Designing a minibinder against a bacterial AIG2-like domain

The site on this bacterial gamma-glutamylcyclotransferase AIG2-like domain-containing protein posed a mixed chemical problem. Greasy leucines, valines and tyrosines lay among acidic and basic side chains, so a binder had to cover nonpolar surface without stranding charges or exposed backbone groups.

Target sequence: MVDEARNELLFSYGTLQLERVQLTSFGRVLEGEDDAMPGYHRTLIEITDPEVLRQSGERFHPIVAPSDDPSDEVAGKVFRITATELAAADRYEVADYQRVAVRLKSGKQAWVYIKA

Starting binder, with three helices and a short tail: SLSPKEEARRLIRLMFKSLEKLVEIYRRLERAKEAGEDTSEIERQFAAQRQALLEVKDRYKAFVEAEAAKEKGNGVEYVSVAELFHV

Structure prediction before any mutation:
């Protein structure tokens, strides 16, 4: 099998940073680097669904949004993936999430999933 | 038949149970690699389990979309696949 070039950058501020999530989403552990998304801020939303709480073990999930303070930033990791992998991930975009392009603190151009 | 909330919980439980199985197979695969053993069968099991999980993710996505399309919905906001796996 010939590996496709990993020319797409995907930034994660949440669960995609976990190896077990990467395995489900991409079938492999991803190569990642620390980075940040400037001009955004993180808000934590309490998880109230008992089944999600029990299964995930998390009380909160992150929502990121543009900040009124341009010096704000959201820390995370940027991963290299293939165009095919990016298209497959888009399969799970729903009406309340969209993929947008951002310029990271490092200067890299990357994709990120943002709740609309 | 299940209520929408009960169906959502069933699908969420199935996704996470499938995830647990996938992680277990991955750990077996890594141990076999470190031991220099033949990994062919474990790799097939990993691919099959990953495919099973993708099918449950598809079912849950379809469920959430169908519930969102109802004009007289139950007012429940369901966690999205994106929130679970892509952020």
């Amino acid at each position: 099998m010939v590996d496709e070039a990993r020319n797409e950058l995907l930034f994660s501020y949440g669960t995609l940073q976990l190896e077990r999530v990467q395995l489900t989403s991409f079938g492999r552990v991803l190569e990642g680097e620390d980075d940040a998304m400037p001009g955004y801020h993180r808000t934590l939303i309490e998880i109230t669904d008992p089944e999600v709480l029990r299964q995930s073990g998390e009380r909160f999930h992150p929502i990121v949004a543009p900040s009124d303070d341009p010096s704000d930033e959201v820390a995370g990791k940027v991963f290299r993936i293939t165009a095919t992998e990016l298209a497959a991930a888009d399969r799970y975009e729903v009406a309340d999430y969209q993929r947008v392009a951002v310029r990271l603190k490092s200067g890299k151009q990357a994709w990120v999933y943002i709740k609309a | 038949s299940l209520s929408p909330k009960e169906e959502a919980r069933r699908l969420i439980r199935l996704m996470f149970k499938s995830l647990e199985k996938l992680v277990e197979i991955y750990r077996r695969l890594e141990r076999a690699k470190e031991a220099g053993e033949d990994t062919s069968e474990i790799e097939r099991q990993f691919a099959a389990q990953r495919q099973a999980l993708l099918e449950v993710k598809d079912r849950y996505k379809a469920f959430v979309e169908a519930e969102a399309a109802k004009e007289k919905g139950n007012g429940v906001e369901y966690v999205s696949v994106a929130e679970l796996f892509h952020v």

All structures and binding effects described here were computed, not measured. Each round mutated the baseline, meaning the best binder so far, and was compared with it.

Round 1 tried E83K in the binder's third helix, where Glu83 had packed against target Tyr97 and formed a salt bridge with Lys115. The variant was far superior by the score and became the baseline. Lys83 kept the Tyr97 contact without the bridge, and binder His86 gained packing against target Glu93. A positive charge may have suited this acidic neighborhood, though the contacts alone hardly explained so large a gain.

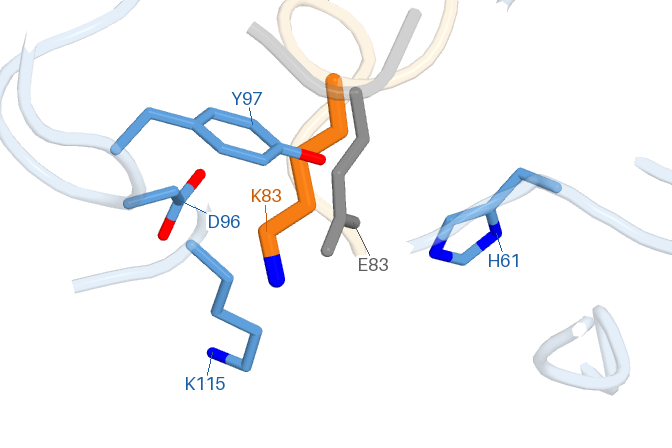
E83K near target His61, Asp96, Tyr97 and Lys115, with the old side chain gray, the new one orange and target residues blue. Throughout, dashed lines are the polar contacts of just the one model drawn; only those that persist from model to model count as bonds in the text.

Round 2 combined R9H and F46V. Arg9, in the first helix, had rested on target Glu51, and Phe46, in the second, on Leu23 and Gly27. The pair was predicted to be very harmful, and no reliable binding mode emerged. Both side chains became shorter and perhaps fell out of reach, but their effects could not be separated.

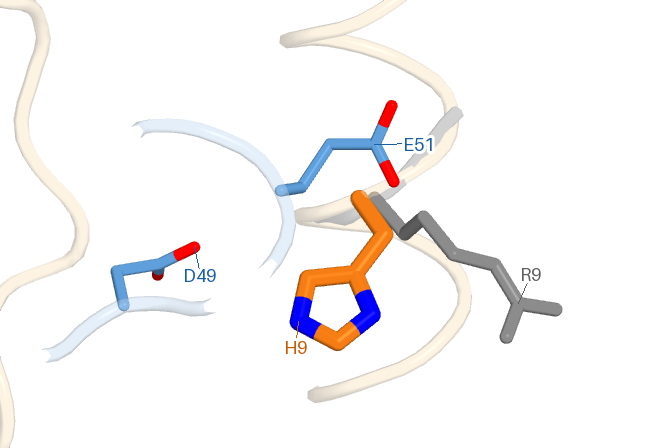
R9H overlaid on the baseline pose, near target Asp49 and Glu51.

Round 3 tested R50F. From the second helix, Arg50 had hydrogen-bonded to the backbone of target Leu23, Thr24 and Ser25. The mutant was a far poorer predicted binder and could not be placed with confidence. Arginine can donate hydrogen bonds to several carbonyls at a helix end, which phenylalanine cannot, and that was the likely loss.

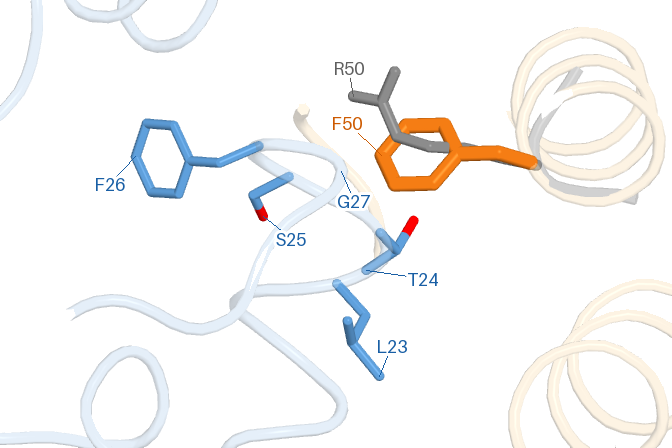
R50F overlaid on the baseline pose, beside target Leu23 through Gly27.

Round 4 paired R9K with Y26N in the first helix, replacing the arginine on target Glu51 and a tyrosine lying against Leu23 and Val29. This was far inferior by the score, with no dependable pose. Since lysine preserved the charge, losing the ring from a greasy patch seemed the likelier cause, though neither mutation was tested alone.

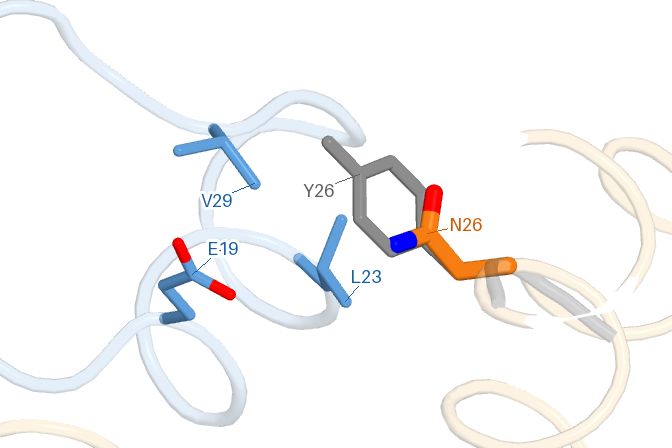
Y26N overlaid on the baseline pose, near target Glu19, Leu23 and Val29.

Round 5 made F46H, changing the ring that covered target Leu23 and Gly27. It was predicted to be harmful. His46 hydrogen-bonded to the Gly27 backbone but gave up the packing, and binder Arg50 lost its bond to Leu23. A new polar contact apparently could not replace broad nonpolar coverage, which valine would also have lacked.

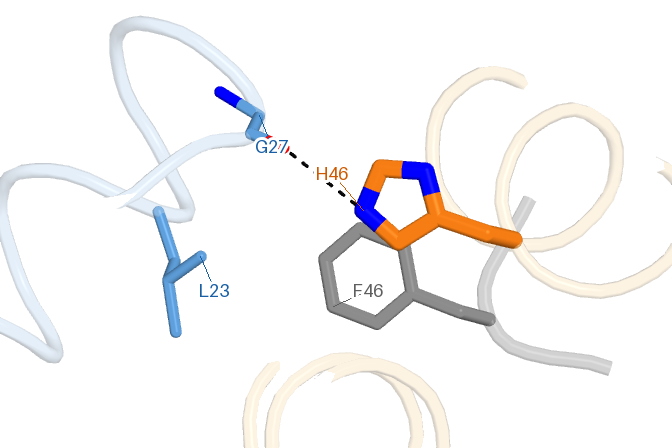
F46H beside target Leu23 and Gly27.

Round 6 brought K57S and V87I. Lys57, in the second helix, had leaned on target Tyr92, while the terminal Val87 had touched Tyr13 and Tyr97 and made backbone hydrogen bonds with Ser12 through Gly14. A much poorer predicted binder resulted, its placement uncertain. Serine may have left Tyr92 uncovered, or isoleucine may have crowded the tail.

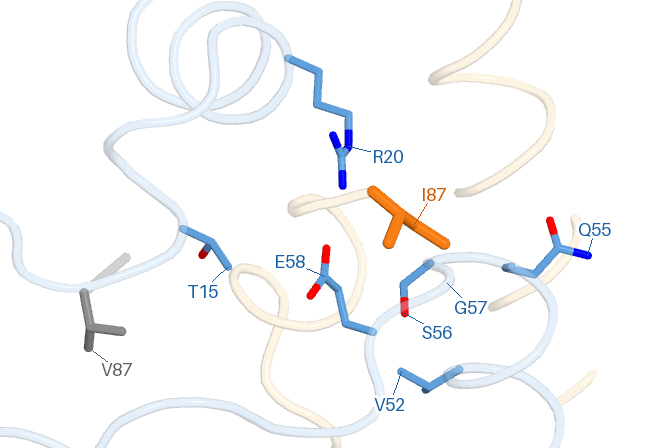
V87I overlaid on the baseline pose, near target Thr15, Arg20, Val52 and Gln55 through Glu58.

Round 7 introduced R13Q and L22F in the first helix. Arg13 had formed a salt bridge with target Glu51, despite nearby Arg54, and Leu22 had packed on Leu23. By the score this variant was far inferior, and it found no convincing pose. Either the lost charge or the added bulk could have been responsible.

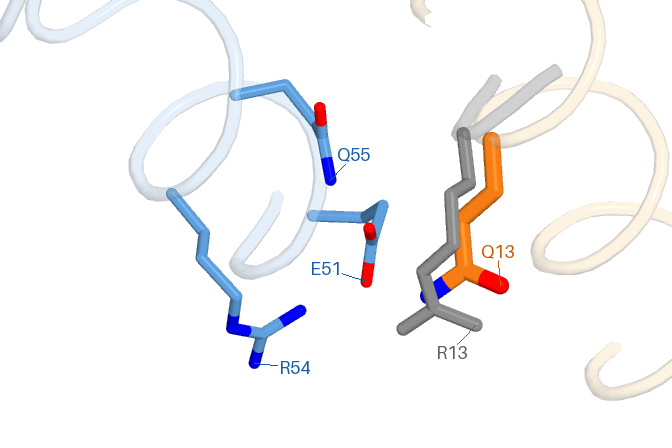
R13Q overlaid on the baseline pose, near target Glu51, Arg54 and Gln55.

Round 8 tried Y26W at the tyrosine covering target Leu23 and Val29. The prediction was that it would be very harmful, and no trustworthy complex formed. Together with the asparagine variant, this suggested that the spot needed a ring of a particular size and shape.

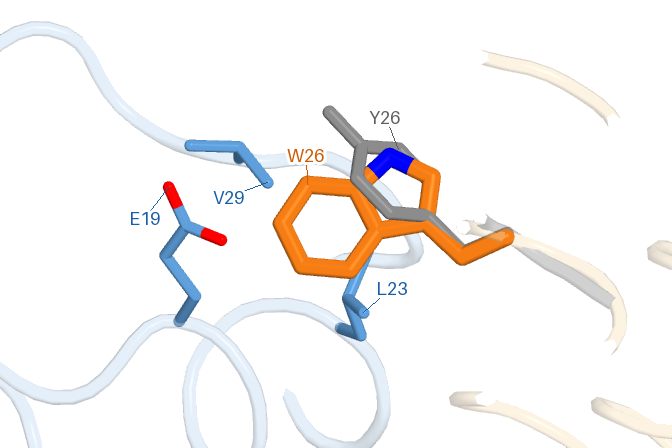
Y26W overlaid on the baseline pose, near target Glu19, Leu23 and Val29.

Round 9 joined K33R to R50F. Lys33, in the first helix, had no lasting target contact, whereas Arg50 held the target's backbone at Leu23 through Ser25. The result was a far poorer predicted binder without a settled pose. R50F had done as much alone, so it was probably sufficient here.

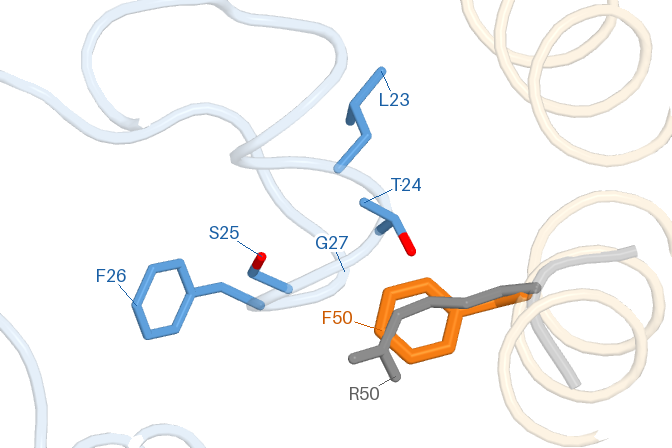
R50F overlaid on the baseline pose, with target Leu23 through Gly27.

Round 10 tested K61R and L84R. Lys61, in the second helix, had packed on target Tyr92, and Leu84, in the third, had only grazed Thr15, Val21, Ile47 and Val52. The variant proved far inferior by the score and could not be positioned reliably. Putting a charge among mostly nonpolar neighbors at 84 was a plausible cause, but K61R could not be excluded.

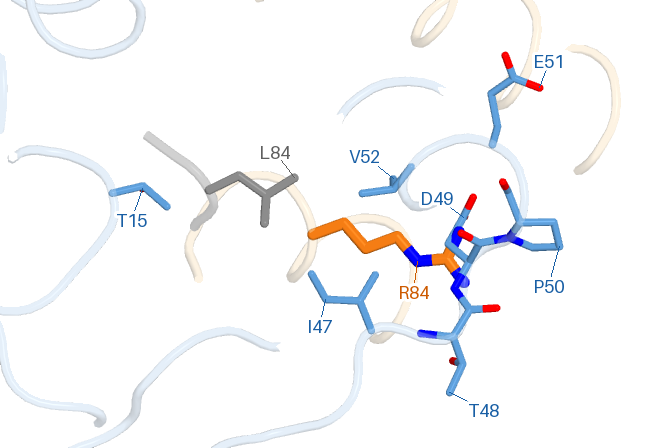
L84R overlaid on the baseline pose, near target Thr15 and Ile47 through Val52.

Round 11 combined L19Q and A82L. Leu19, in the first helix, had lain against target Arg20, and Ala82, in the third, had just brushed Tyr92 and Glu93. This was a better predicted binder, and both mutations entered the baseline. Gln19 kept the packing and added hydrogen bonds to target Arg20 and Thr24, while Leu82 reached Val94. Binder Glu77 also gained a bond to the target's Thr48 backbone. An amide facing polar groups and a leucine facing valine both made chemical sense, so neither could claim sole credit.

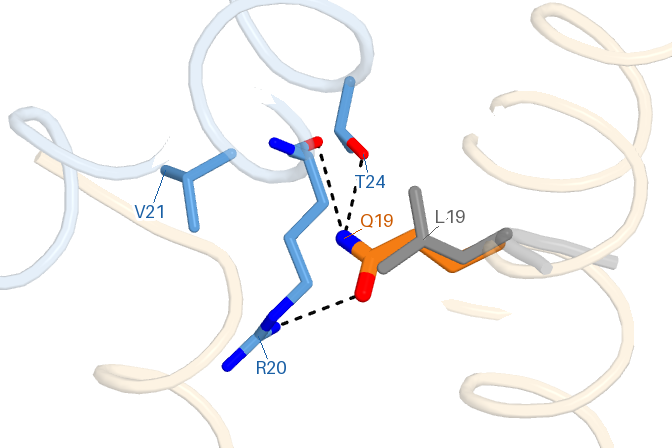
L19Q beside target Arg20, Val21 and Thr24.

Round 12 tried K33R alone, at the lysine with no steady target partner. It was predicted to be harmless but no help, and was not kept. Arg33 likewise stayed clear of the target, supporting the reading that R50F had driven round 9.

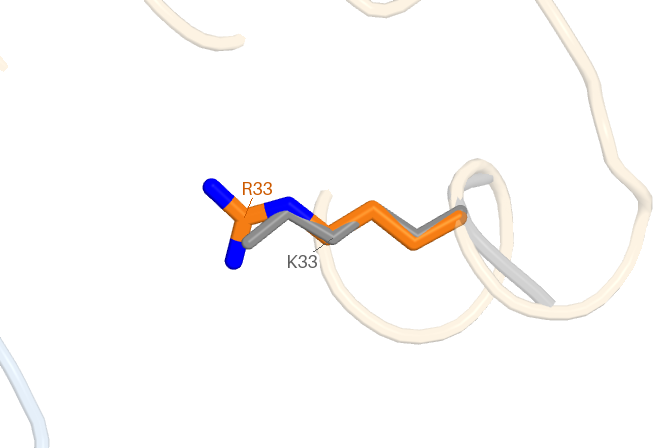
K33R, with no target residue close enough to draw.

Round 13 made E77V and H86M. Glu77, in the third helix, had packed on target Ile47 and hydrogen-bonded to Thr48 and Asp49. His86, in the tail, had bonded to Thr15 and Tyr92 and packed on Tyr92 and Glu93. The variant was about level by the score, so the baseline stayed. Val77 lost contact and Met86 kept only the packing, suggesting that those hydrogen bonds were dispensable.

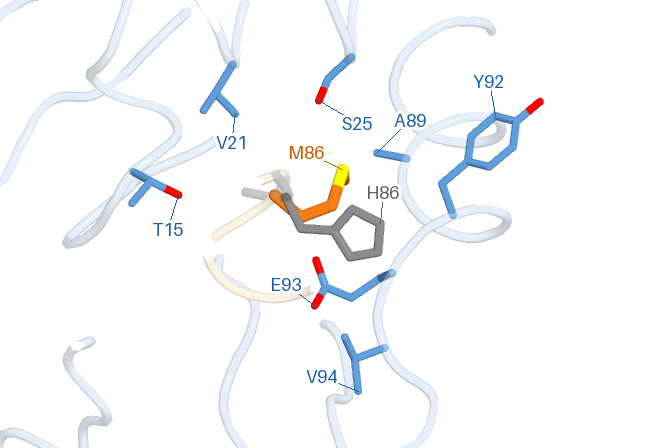
H86M near target Thr15, Tyr92, Glu93 and Val94.

Round 14 paired L54V with E77I. Leu54, in the second helix, had lightly touched target Thr24 and Tyr92, and Glu77 had held Ile47 through Asp49. Together they were predicted to be harmful. Val54 packed on Tyr92, Ile77 lost contact, and binder Lys61 and Ser80 lost their bonds to target Glu93 and His61. Because Glu77 had been replaceable in round 13, suspicion fell on valine, a weak helix former, but this remained unproven.

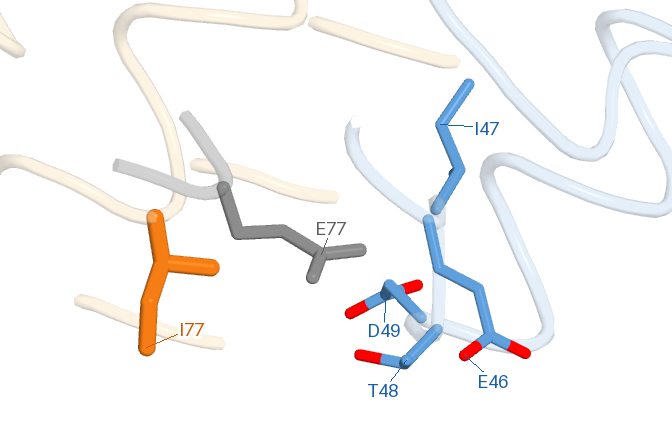
E77I near target Glu46 through Asp49.

Round 15 tested E65Q and V76R, in the second and third helices, where the old residues had only skimmed target Ala95 and Ile45, respectively. The variant was neither a better nor a poorer predicted binder and was set aside. Neither new side chain engaged the target, as might be expected at the rim.

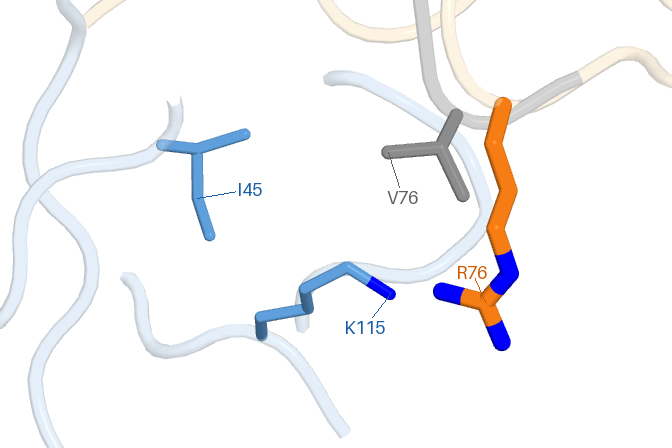
V76R near target Ile45 and Lys115.

Round 16 reversed a first-helix charge with E30R, where Glu30 had made no persistent target contact. The swap was predicted to be harmless, with no gain to carry forward. Arg30 found no partner either, probably explaining the indifference.

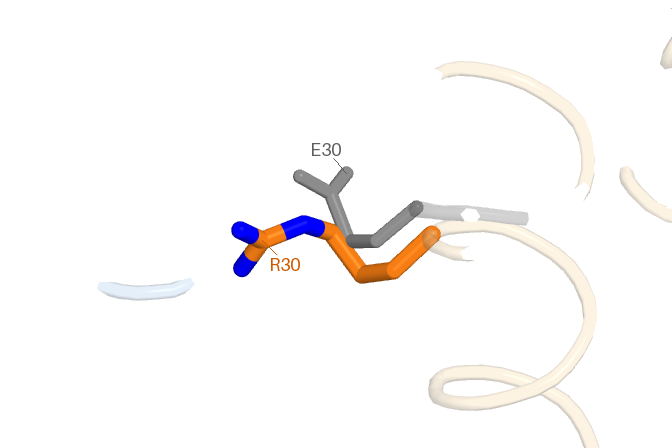
E30R, with no target residue within drawing range.

Round 17 tried S80N in the third helix, where Ser80 had touched and hydrogen-bonded to target His61. By the score it roughly tied the baseline, which was retained. Asn80 lost that contact, and binder Glu77 lost a bond to Thr48, so both interactions appeared optional.

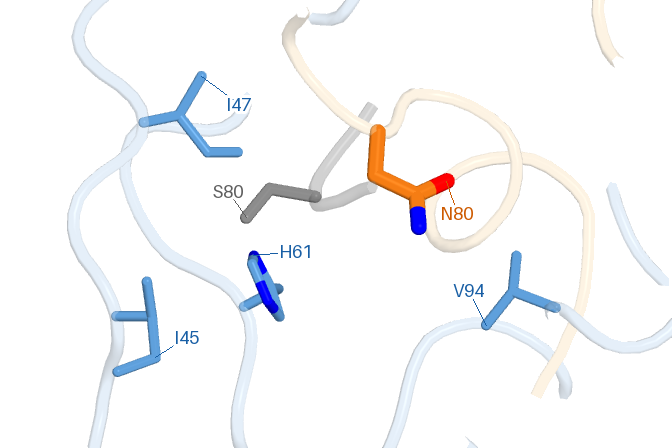
S80N near target Ile45, Ile47, His61 and Val94.

The best design was the round 11 baseline, carrying L19Q, A82L and E83K. It was a far better predicted binder than the start, with a confidently modelled interface in which Lys83 formed a salt bridge with target Glu93.

Final binder: SLSPKEEARRLIRLMFKSQEKLVEIYRRLERAKEAGEDTSEIERQFAAQRQALLEVKDRYKAFVEAEAAKEKGNGVEYVSVLKLFHV

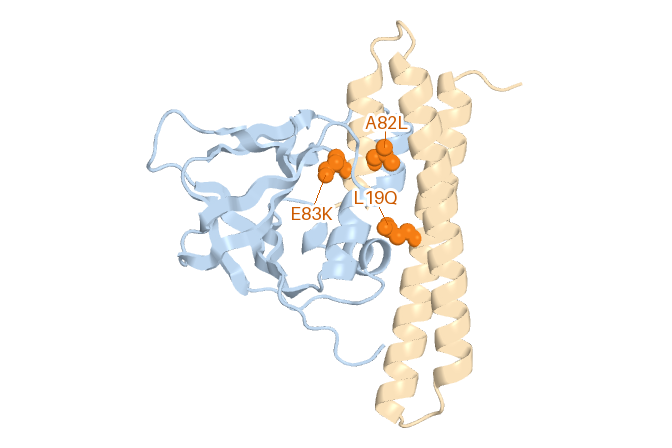
The final complex, with the target pale blue, the binder pale orange and side chains differing from the start as orange spheres.

For this target, the predictions favored a binder with Arg50 bonding to the backbone of target Leu23 through Ser25, Tyr26 and Phe46 covering the nonpolar patch around Leu23, and lysine rather than glutamate at 83, near target Glu93 and Tyr97. They also favored, as a pair, a polar Gln19 facing target Arg20 and Thr24 and a nonpolar Leu82 against Val94. Keeping binder Arg9 and Arg13 by target Glu51, along with Leu22, Leu54, Lys57, Lys61, Leu84 and Val87, looked prudent, though that rested only on double mutants. Binder positions 30, 33, 65, 76 and 80 tolerated the changes tried. The main things to avoid were losing the hydrogen-bond donors at 50, resizing the ring at 26 and trading packing for polarity at 46.